# A nanobody against the helices and strand edge of an acylphosphatase-like domain

A surface that mixes nonpolar side chains, carboxylates and exposed backbone poses a chemical problem: a partner must cover the oily parts without leaving the polar groups stranded away from water. Here that surface belongs to an acylphosphatase-like domain-containing protein from Hyphomicrobiales. All structures are computed rather than measured, and each verdict on binding is a prediction drawn from a modelled interface.

Target sequence: MHNHYSTDVEGGAPVRRRYAISGRLEVASYLEFVAERARWLDIRGWVSADGSAVTLVAAGPEALVGALEMACTLGPLEALVETIEAVDEAGPVGNGFEVRGGVSR

Starting nanobody: QVQLQESGGGLVQAGGSLRLSCAASGSSVRFDDFGWYRQAPGKEREFVAAITRSGDKAYRDSVKGRFTISRDNAKNTVYLQMNSLKPEDTAVYYCAAYNYSGVIVHFYWGQGTQVTVSS

Predicted complex (target, then binder):
């Protein structure tokens, strides 16, 4: 049967991108912000942090992945994003969007 | 040096229309993507619309069918046509532009333009 997610989304060819994001971030709130926005946009993938370095993998129509990228440059009110690096990436992505690893105490 | 300037905001009654423009000028930097975001008082900034270099578009669900993003590459300009405006569309609207240099993402934001929709 038709799947709303696979055929009706205006937004271009599917892409999978890996982002490395750094800056002056409150990491726990930044990861939650990214995950919330990814779910609103129906983006599959995950986000994690290692210290203050954030990794995001996002898969979906190119324009929607770009919208998530734009949101990530803003972040929540406290965030100051300084750099974003992006590469296209192959490989499997699970269903949905998850926060992985998270911040250790 | 790249400059983004929004225009076209203002006061409009509910049901009305506005057309926002955001001109990108300066060096001959070619942008890959443009987008529109908005921020209402006391709220977080939220995605409105995006357009890729190839013209593929995406919208926030609450504006689909009412708002249209477009671009004119010859003028380095992105537009947002906003129809059937509602009071909940009241916000400062920001444009954003992006280009890639290798793996580095260069991102730019405008200063914002106020849109106020009265009932």
């Amino acid at each position: 049967m038709h799947n709303h997610y696979s055929t009706d989304v205006e937004g271009g060819a599917p892409v999978r991108r890996r982002y490395a994001i750094s800056g002056r971030l409150e990491v726990a709130s930044y990861l939650e912000f990214v995950a919330e926005r990814a779910r609103w946009l129906d983006i599959r993938g995950w986000v994690s942090a290692d210290g203050s370095a954030v990794t995001l993998v996002a898969a979906g129509p190119e324009a929607l992945v770009g919208a998530l990228e734009m949101a990530c440059t803003l972040g929540p009110l406290e965030a100051l994003v300084e750099t974003i690096e992006a590469v296209d990436e192959a490989g499997p992505v699970g269903n949905g969007f998850e926060v992985r690893g998270g911040v250790s105490r | 040096q790249v400059q983004l300037q929004e225009s076209g905001g203002g006061l409009v009654q509910a049901g009305g229309s506005l057309r926002l423009s955001c001109a990108a000028s300066g060096s001959s930097v070619r942008f890959d993507d443009f987008g529109w975001y908005r921020q209402a008082p006391g709220k977080e900034r939220e995605f409105v619309a995006a357009i890729t270099r190839s013209g593929d578009k995406a919208y926030r669900d609450s504006v689909k069918g009412r708002f249209t993003i477009s671009r004119d590459n010859a003028k380095n300009t992105v537009y947002l046509q906003m129809n059937s405006l509602k009071p909940e569309d009241t916000a400062v609207y920001y444009c954003a532009a992006y280009n890639y240099s290798g793996v580095i993402v260069h991102f730019y934001w405008g200063q914002g333009t106020q849109v106020t929709v009265s009932s």

Numbering runs sequentially along each chain, not by an antibody scheme. Residues belong to the nanobody unless marked as the target's.

At the outset, framework residues Y37, F47 and W109 cover a helical patch that includes target L41, A67, M70 and L74. CDR2 lies against target E62, A63 and L64 and the loop at target G11, while CDR3 pairs backbone to backbone with the strand carrying target I84 and A86. Each mutant is made from, and compared with, the best design so far, called the baseline.

## CDR3 beside target E69

With Y100R and V105T, the nanobody is predicted to bind far more tightly. Arginine replaces the tyrosine's hydrogen bond to target E69 with a salt bridge and rests against target A86, although it also approaches the positive target R17. Threonine, branched like valine, keeps the backbone bond to target I84 and adds a hydrogen bond to target E69. Better pairing of that carboxylate plausibly explains the gain, though neither swap is tested alone. Both enter the baseline.

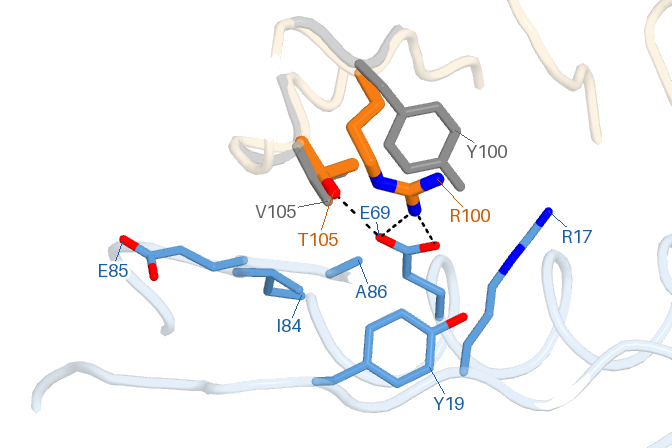
Y100R and V105T beside target R17, E69, I84 and A86, with old side chains gray, new ones orange and target residues blue. Dashes in these pictures mark polar contacts in a single prediction; the description keeps to bonds found in a majority of the models.

## The helical face, the strand and the target's loop

The mutant F34Y, A58H and V103Y is expected to be a much weaker binder. In the baseline, F34 grazes target M70, A58 sits against target L64, and V103 lies over target E85 and V87. All three swaps add bulk, so crowding is possible, but the mutant cannot be placed reliably enough to show where.

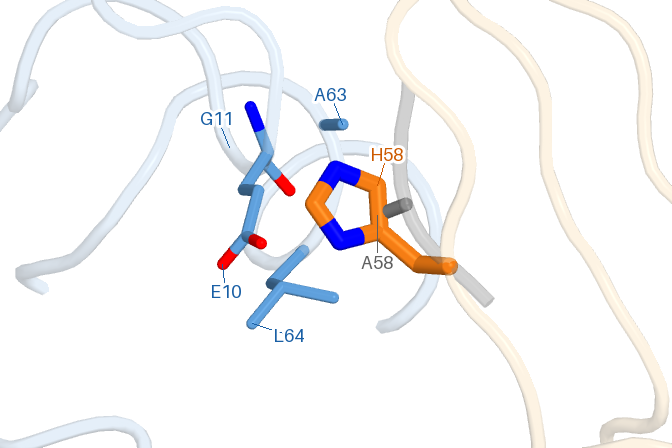
A58H with target E10, G11, A63 and L64.

Pairing I104L with T105V brings a large predicted loss. Leucine only skims the strand where isoleucine lay against target E85. Valine preserves the backbone bond to target I84 and still touches target E69, but has no hydroxyl to offer it. Setting a methyl group beside a carboxylate, in place of a hydrogen-bond donor, is a likely cost.

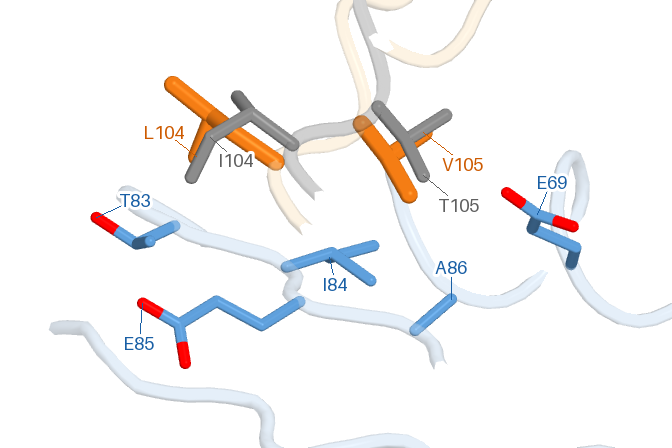
I104L and T105V near target E69, T83, I84 and E85.

Predicted binding is weaker with Y59K and I104R. In CDR2, lysine exchanges the tyrosine's contact with target E10 for a salt bridge to target D8. In CDR3, arginine lies against target T83 instead of E85. An ion pair on a loop must compete with water, and this one may not repay the packing surrendered.

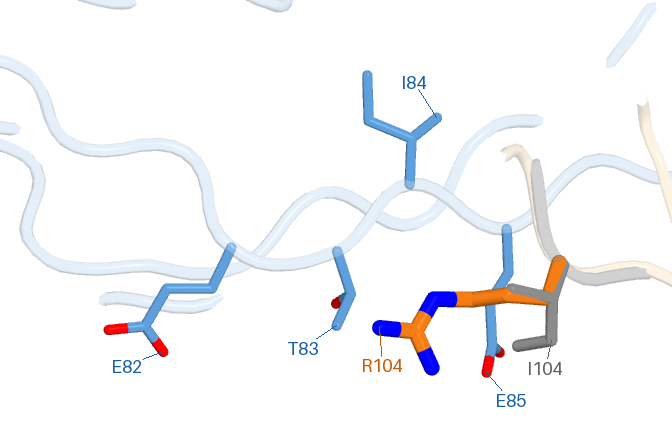
I104R along target E82, T83, I84 and E85.

Three CDR3 swaps, R100D, V103I and F107W, give a mutant predicted to bind far more weakly. Its placement is uncertain, so the clues come from the baseline. Aspartate would put a negative charge where arginine pairs with target E69, and tryptophan may not fit the space F107 occupies among target E69, M70, T73 and I84. Isoleucine also adds bulk over the strand.

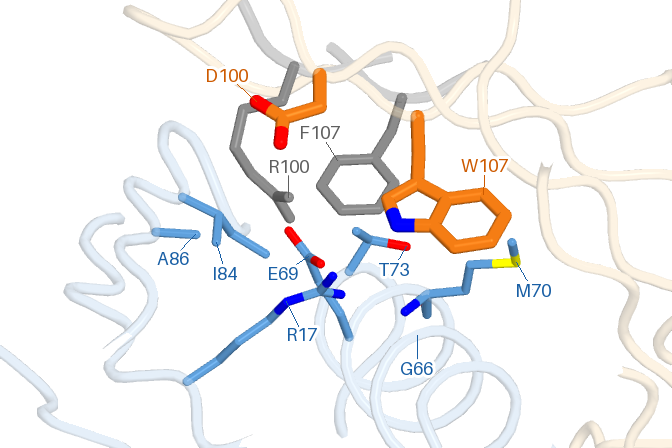
R100D and F107W, overlaid on the baseline pose, with target R17, E69, M70, T73 and I84.

## CDR2 against target E62, A63 and L64

Combining T52V, D56Q and A58K produces a large predicted loss. Removing the charge of D56 near target E62 might seem helpful, but the mutant also drops the hydroxyl of T52 beside target E62 and A63, and puts a long, charged lysine where alanine meets target L64. No dependable model of the complex emerges to separate these effects.

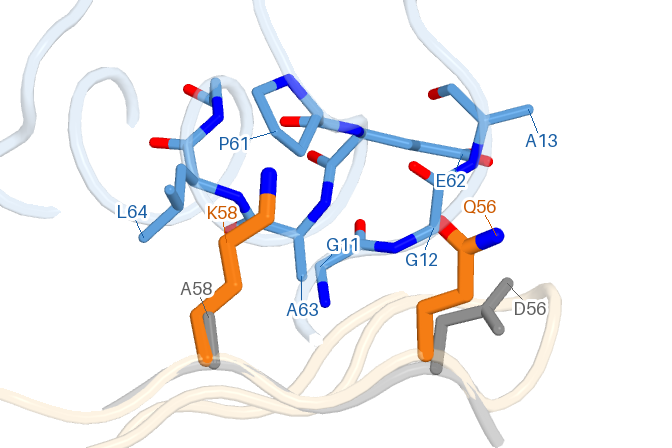
D56Q and A58K, superimposed on the baseline pose, near target G12, E62, A63 and L64.

A58Y alone is expected to make a much weaker binder. Although the tyrosine's contacts cannot be established, this single swap ties the loss to one position. The alanine methyl touches target L64 right beside the backbone bond from K57 to target G11, suggesting that the chains approach too closely to admit a ring.

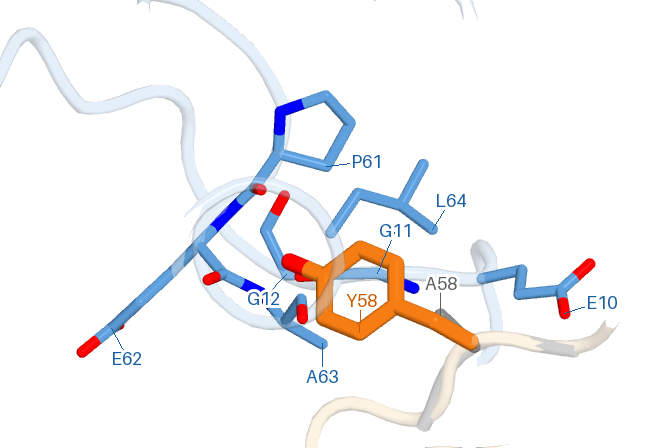
A58Y, laid onto the baseline pose, among target G11, E62, A63 and L64.

## Along the strand and around target M70

The mutant F34M, V103T and I104L is predicted to bind more tightly, and becomes the baseline. The contacts do not explain why. Methionine in CDR1 loses the phenylalanine's faint touch on target M70, threonine keeps the backbone bond to target A86 and the contact with target V87, and packing against target E85 diminishes at both 103 and 104. Since I104L is tolerated here, T105V looks the likelier cause of the earlier loss that involved both.

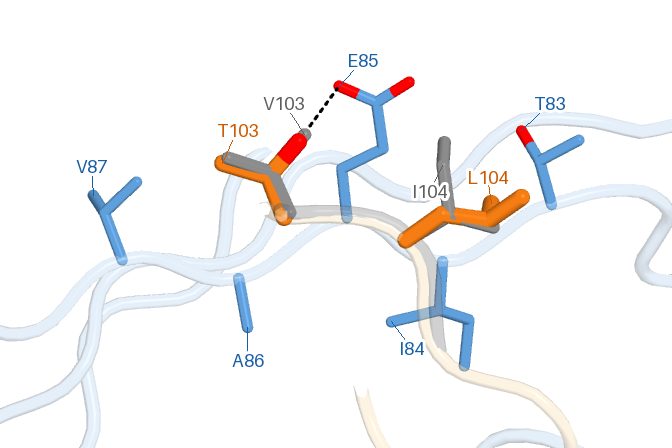
V103T and I104L along the target strand from T83 to V87.

Predicted binding becomes far weaker with A97V, T103E and T105A, and no reliable bound arrangement is found. Alanine at 105 cannot supply the threonine's side-chain hydrogen bond to target E69, while glutamate at 103 brings negative charge toward a strand that already carries target E85. A97 only brushes target M70, so the effect of enlarging it is harder to judge.

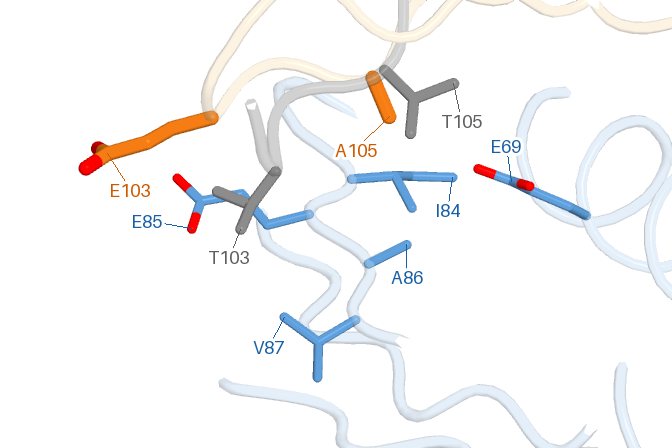
T103E and T105A, placed on the baseline pose, with target E69, I84, E85 and V87.

A58H, Y98Q and F107M together amount to a large predicted loss. In the baseline, Y98 hydrogen-bonds to target R17 and covers target G66 and M70, while F107 meets target M70, T73 and I84. The new contacts are uncertain. Removing both rings could uncover the helix, but enlarging A58 might suffice to explain the result.

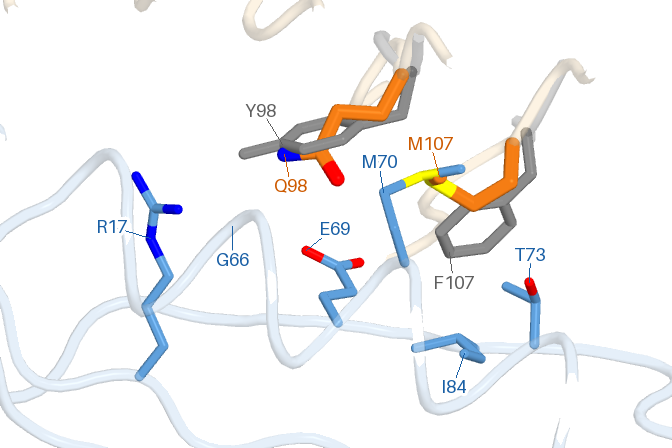
Y98Q and F107M, overlaid on the baseline pose, around target R17, G66, M70, T73 and I84.

## The helix from target E62 to M70

With T52K and D56Q, the nanobody is expected to be a far weaker binder. On charge alone both swaps should suit target E62, yet the mutant has no convincing docked position. T52 fits against target E62 and A63, and D56 against target G12, so longer side chains may disrupt a close fit that matters more than charge.

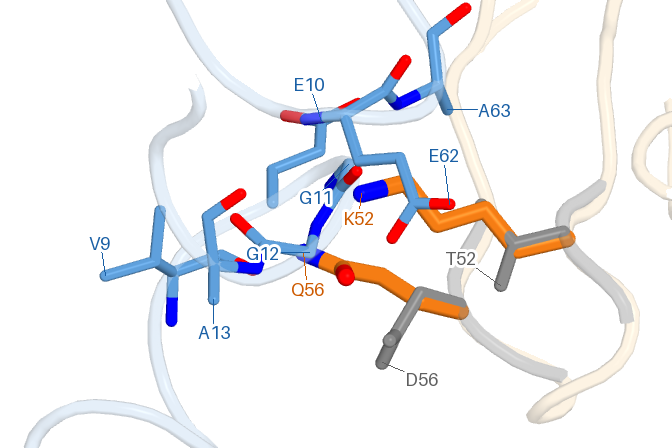
T52K and D56Q, set on the baseline pose, near target G11, G12, E62 and A63.

The single swap T52S is predicted to weaken binding. Serine retains the hydroxyl but lacks the methyl group, and packing against target E62 and A63 dwindles to a marginal contact with the glutamate. The methyl therefore appears to fill useful space at the start of the helix.

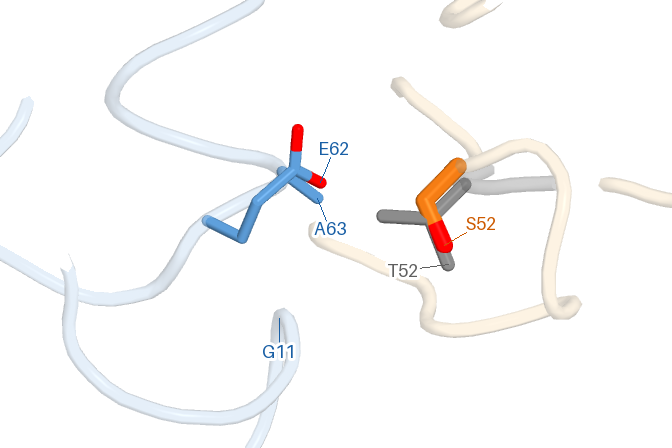
T52S beside target G11, E62 and A63.

The mutant carrying A58V and R100W is predicted to bind much more weakly. Tryptophan cannot reproduce the arginine's salt bridge to target E69, and valine adds branching where alanine meets target L64. Either could be responsible, and the modelled complex is too uncertain to decide.

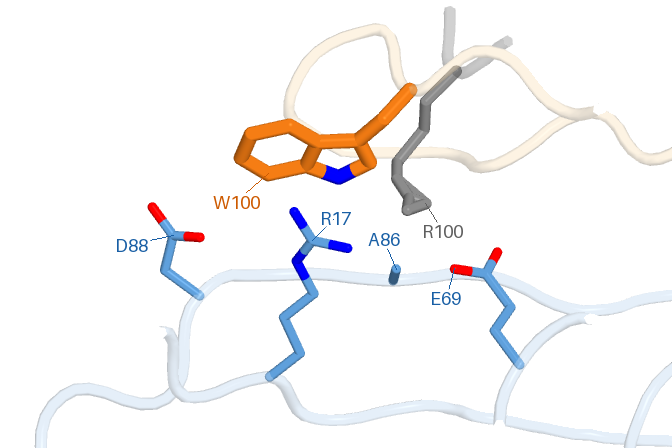
R100W with target R17, E69, A86 and D88.

D33L, in CDR1, yields a predicted gain and joins the baseline. Aspartate holds a negative charge near target E62, whereas leucine settles against target A63 and G66, whose small size leaves room on the helix. Relief of repulsion and added nonpolar contact probably both contribute. Elsewhere, A96 now touches target M70 and Y98 gains a hydrogen bond to target E69, although D56 comes near the like charge of target E62.

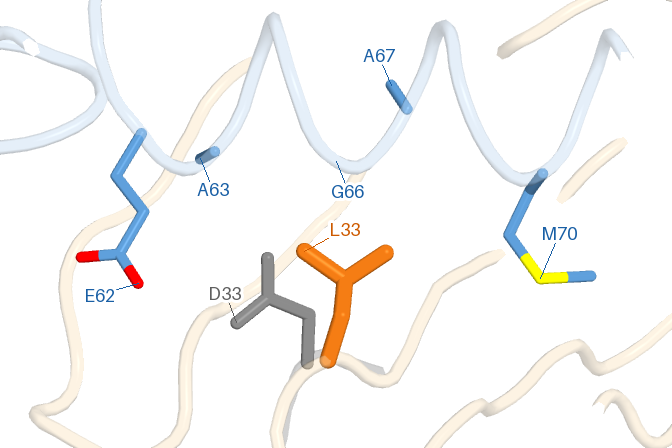
D33L facing target E62, A63, G66, A67 and M70.

For R100P, predicted binding is far weaker. Proline removes the side chain that pairs with target E69 and leans on target A86, and it also restricts the CDR3 backbone. Without a trustworthy structure for the mutant, lost charge pairing cannot be distinguished from a change in loop shape.

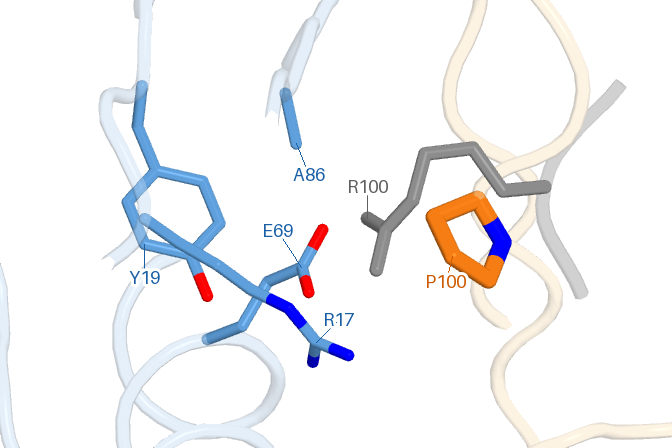
R100P, superimposed on the baseline pose, near target R17, Y19, E69 and A86.

A50V, in CDR2, leaves predicted binding about the same and is not kept. Valine reaches target A63 and A67, where alanine scarcely meets the former, and T105 gains packing against target I84. However, Y98 loses its hydrogen bond to target R17, and T105 and F107 lose packing against target E69. The local improvement seems to be offset across the interface.

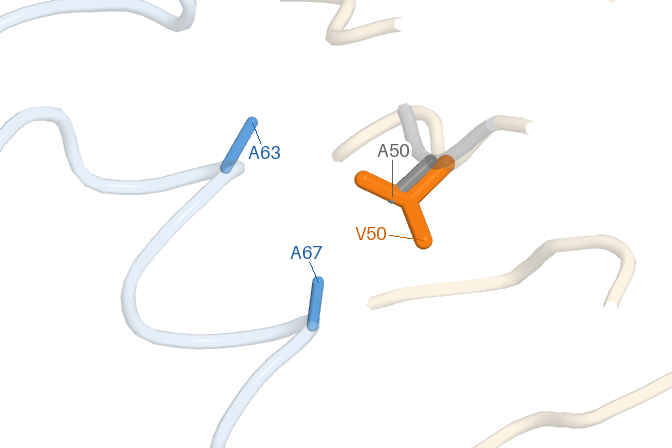
A50V next to target A63 and A67.

## The interface as a whole

The best design carries D33L, F34M, Y100R, V103T, I104L and V105T. Its interface is modelled with confidence, and it is predicted to bind far more tightly than the starting nanobody.

Final sequence: QVQLQESGGGLVQAGGSLRLSCAASGSSVRFDLMGWYRQAPGKEREFVAAITRSGDKAYRDSVKGRFTISRDNAKNTVYLQMNSLKPEDTAVYYCAAYNRSGTLTHFYWGQGTQVTVSS

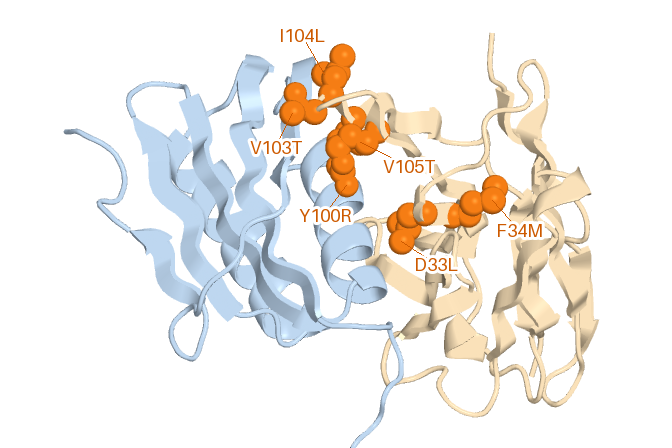
The final complex, with the target pale blue, the nanobody pale orange and side chains that differ from the start shown as orange spheres.

The predictions favor a binder that surrounds target E69 with polar partners: arginine at 100, threonine at 105 and tyrosine at 98. The backbones of 103 and 105 pair with target A86 and I84. On the helices, the favored design puts nonpolar leucine at 33 and retains the aromatic cover of Y37, F47, Y98, F107 and W109, with flanking salt bridges from E44 to target R37 and K64 to target E10. These retained residues are not tested individually.

Near target E62, A63 and L64, the predictions favor compact side chains, with threonine at 52 and alanine at 58. They argue against bulk at 58, an acid at 33 and giving up the partners of target E69, and they give no support to sacrificing a close fit for a long side chain of complementary charge.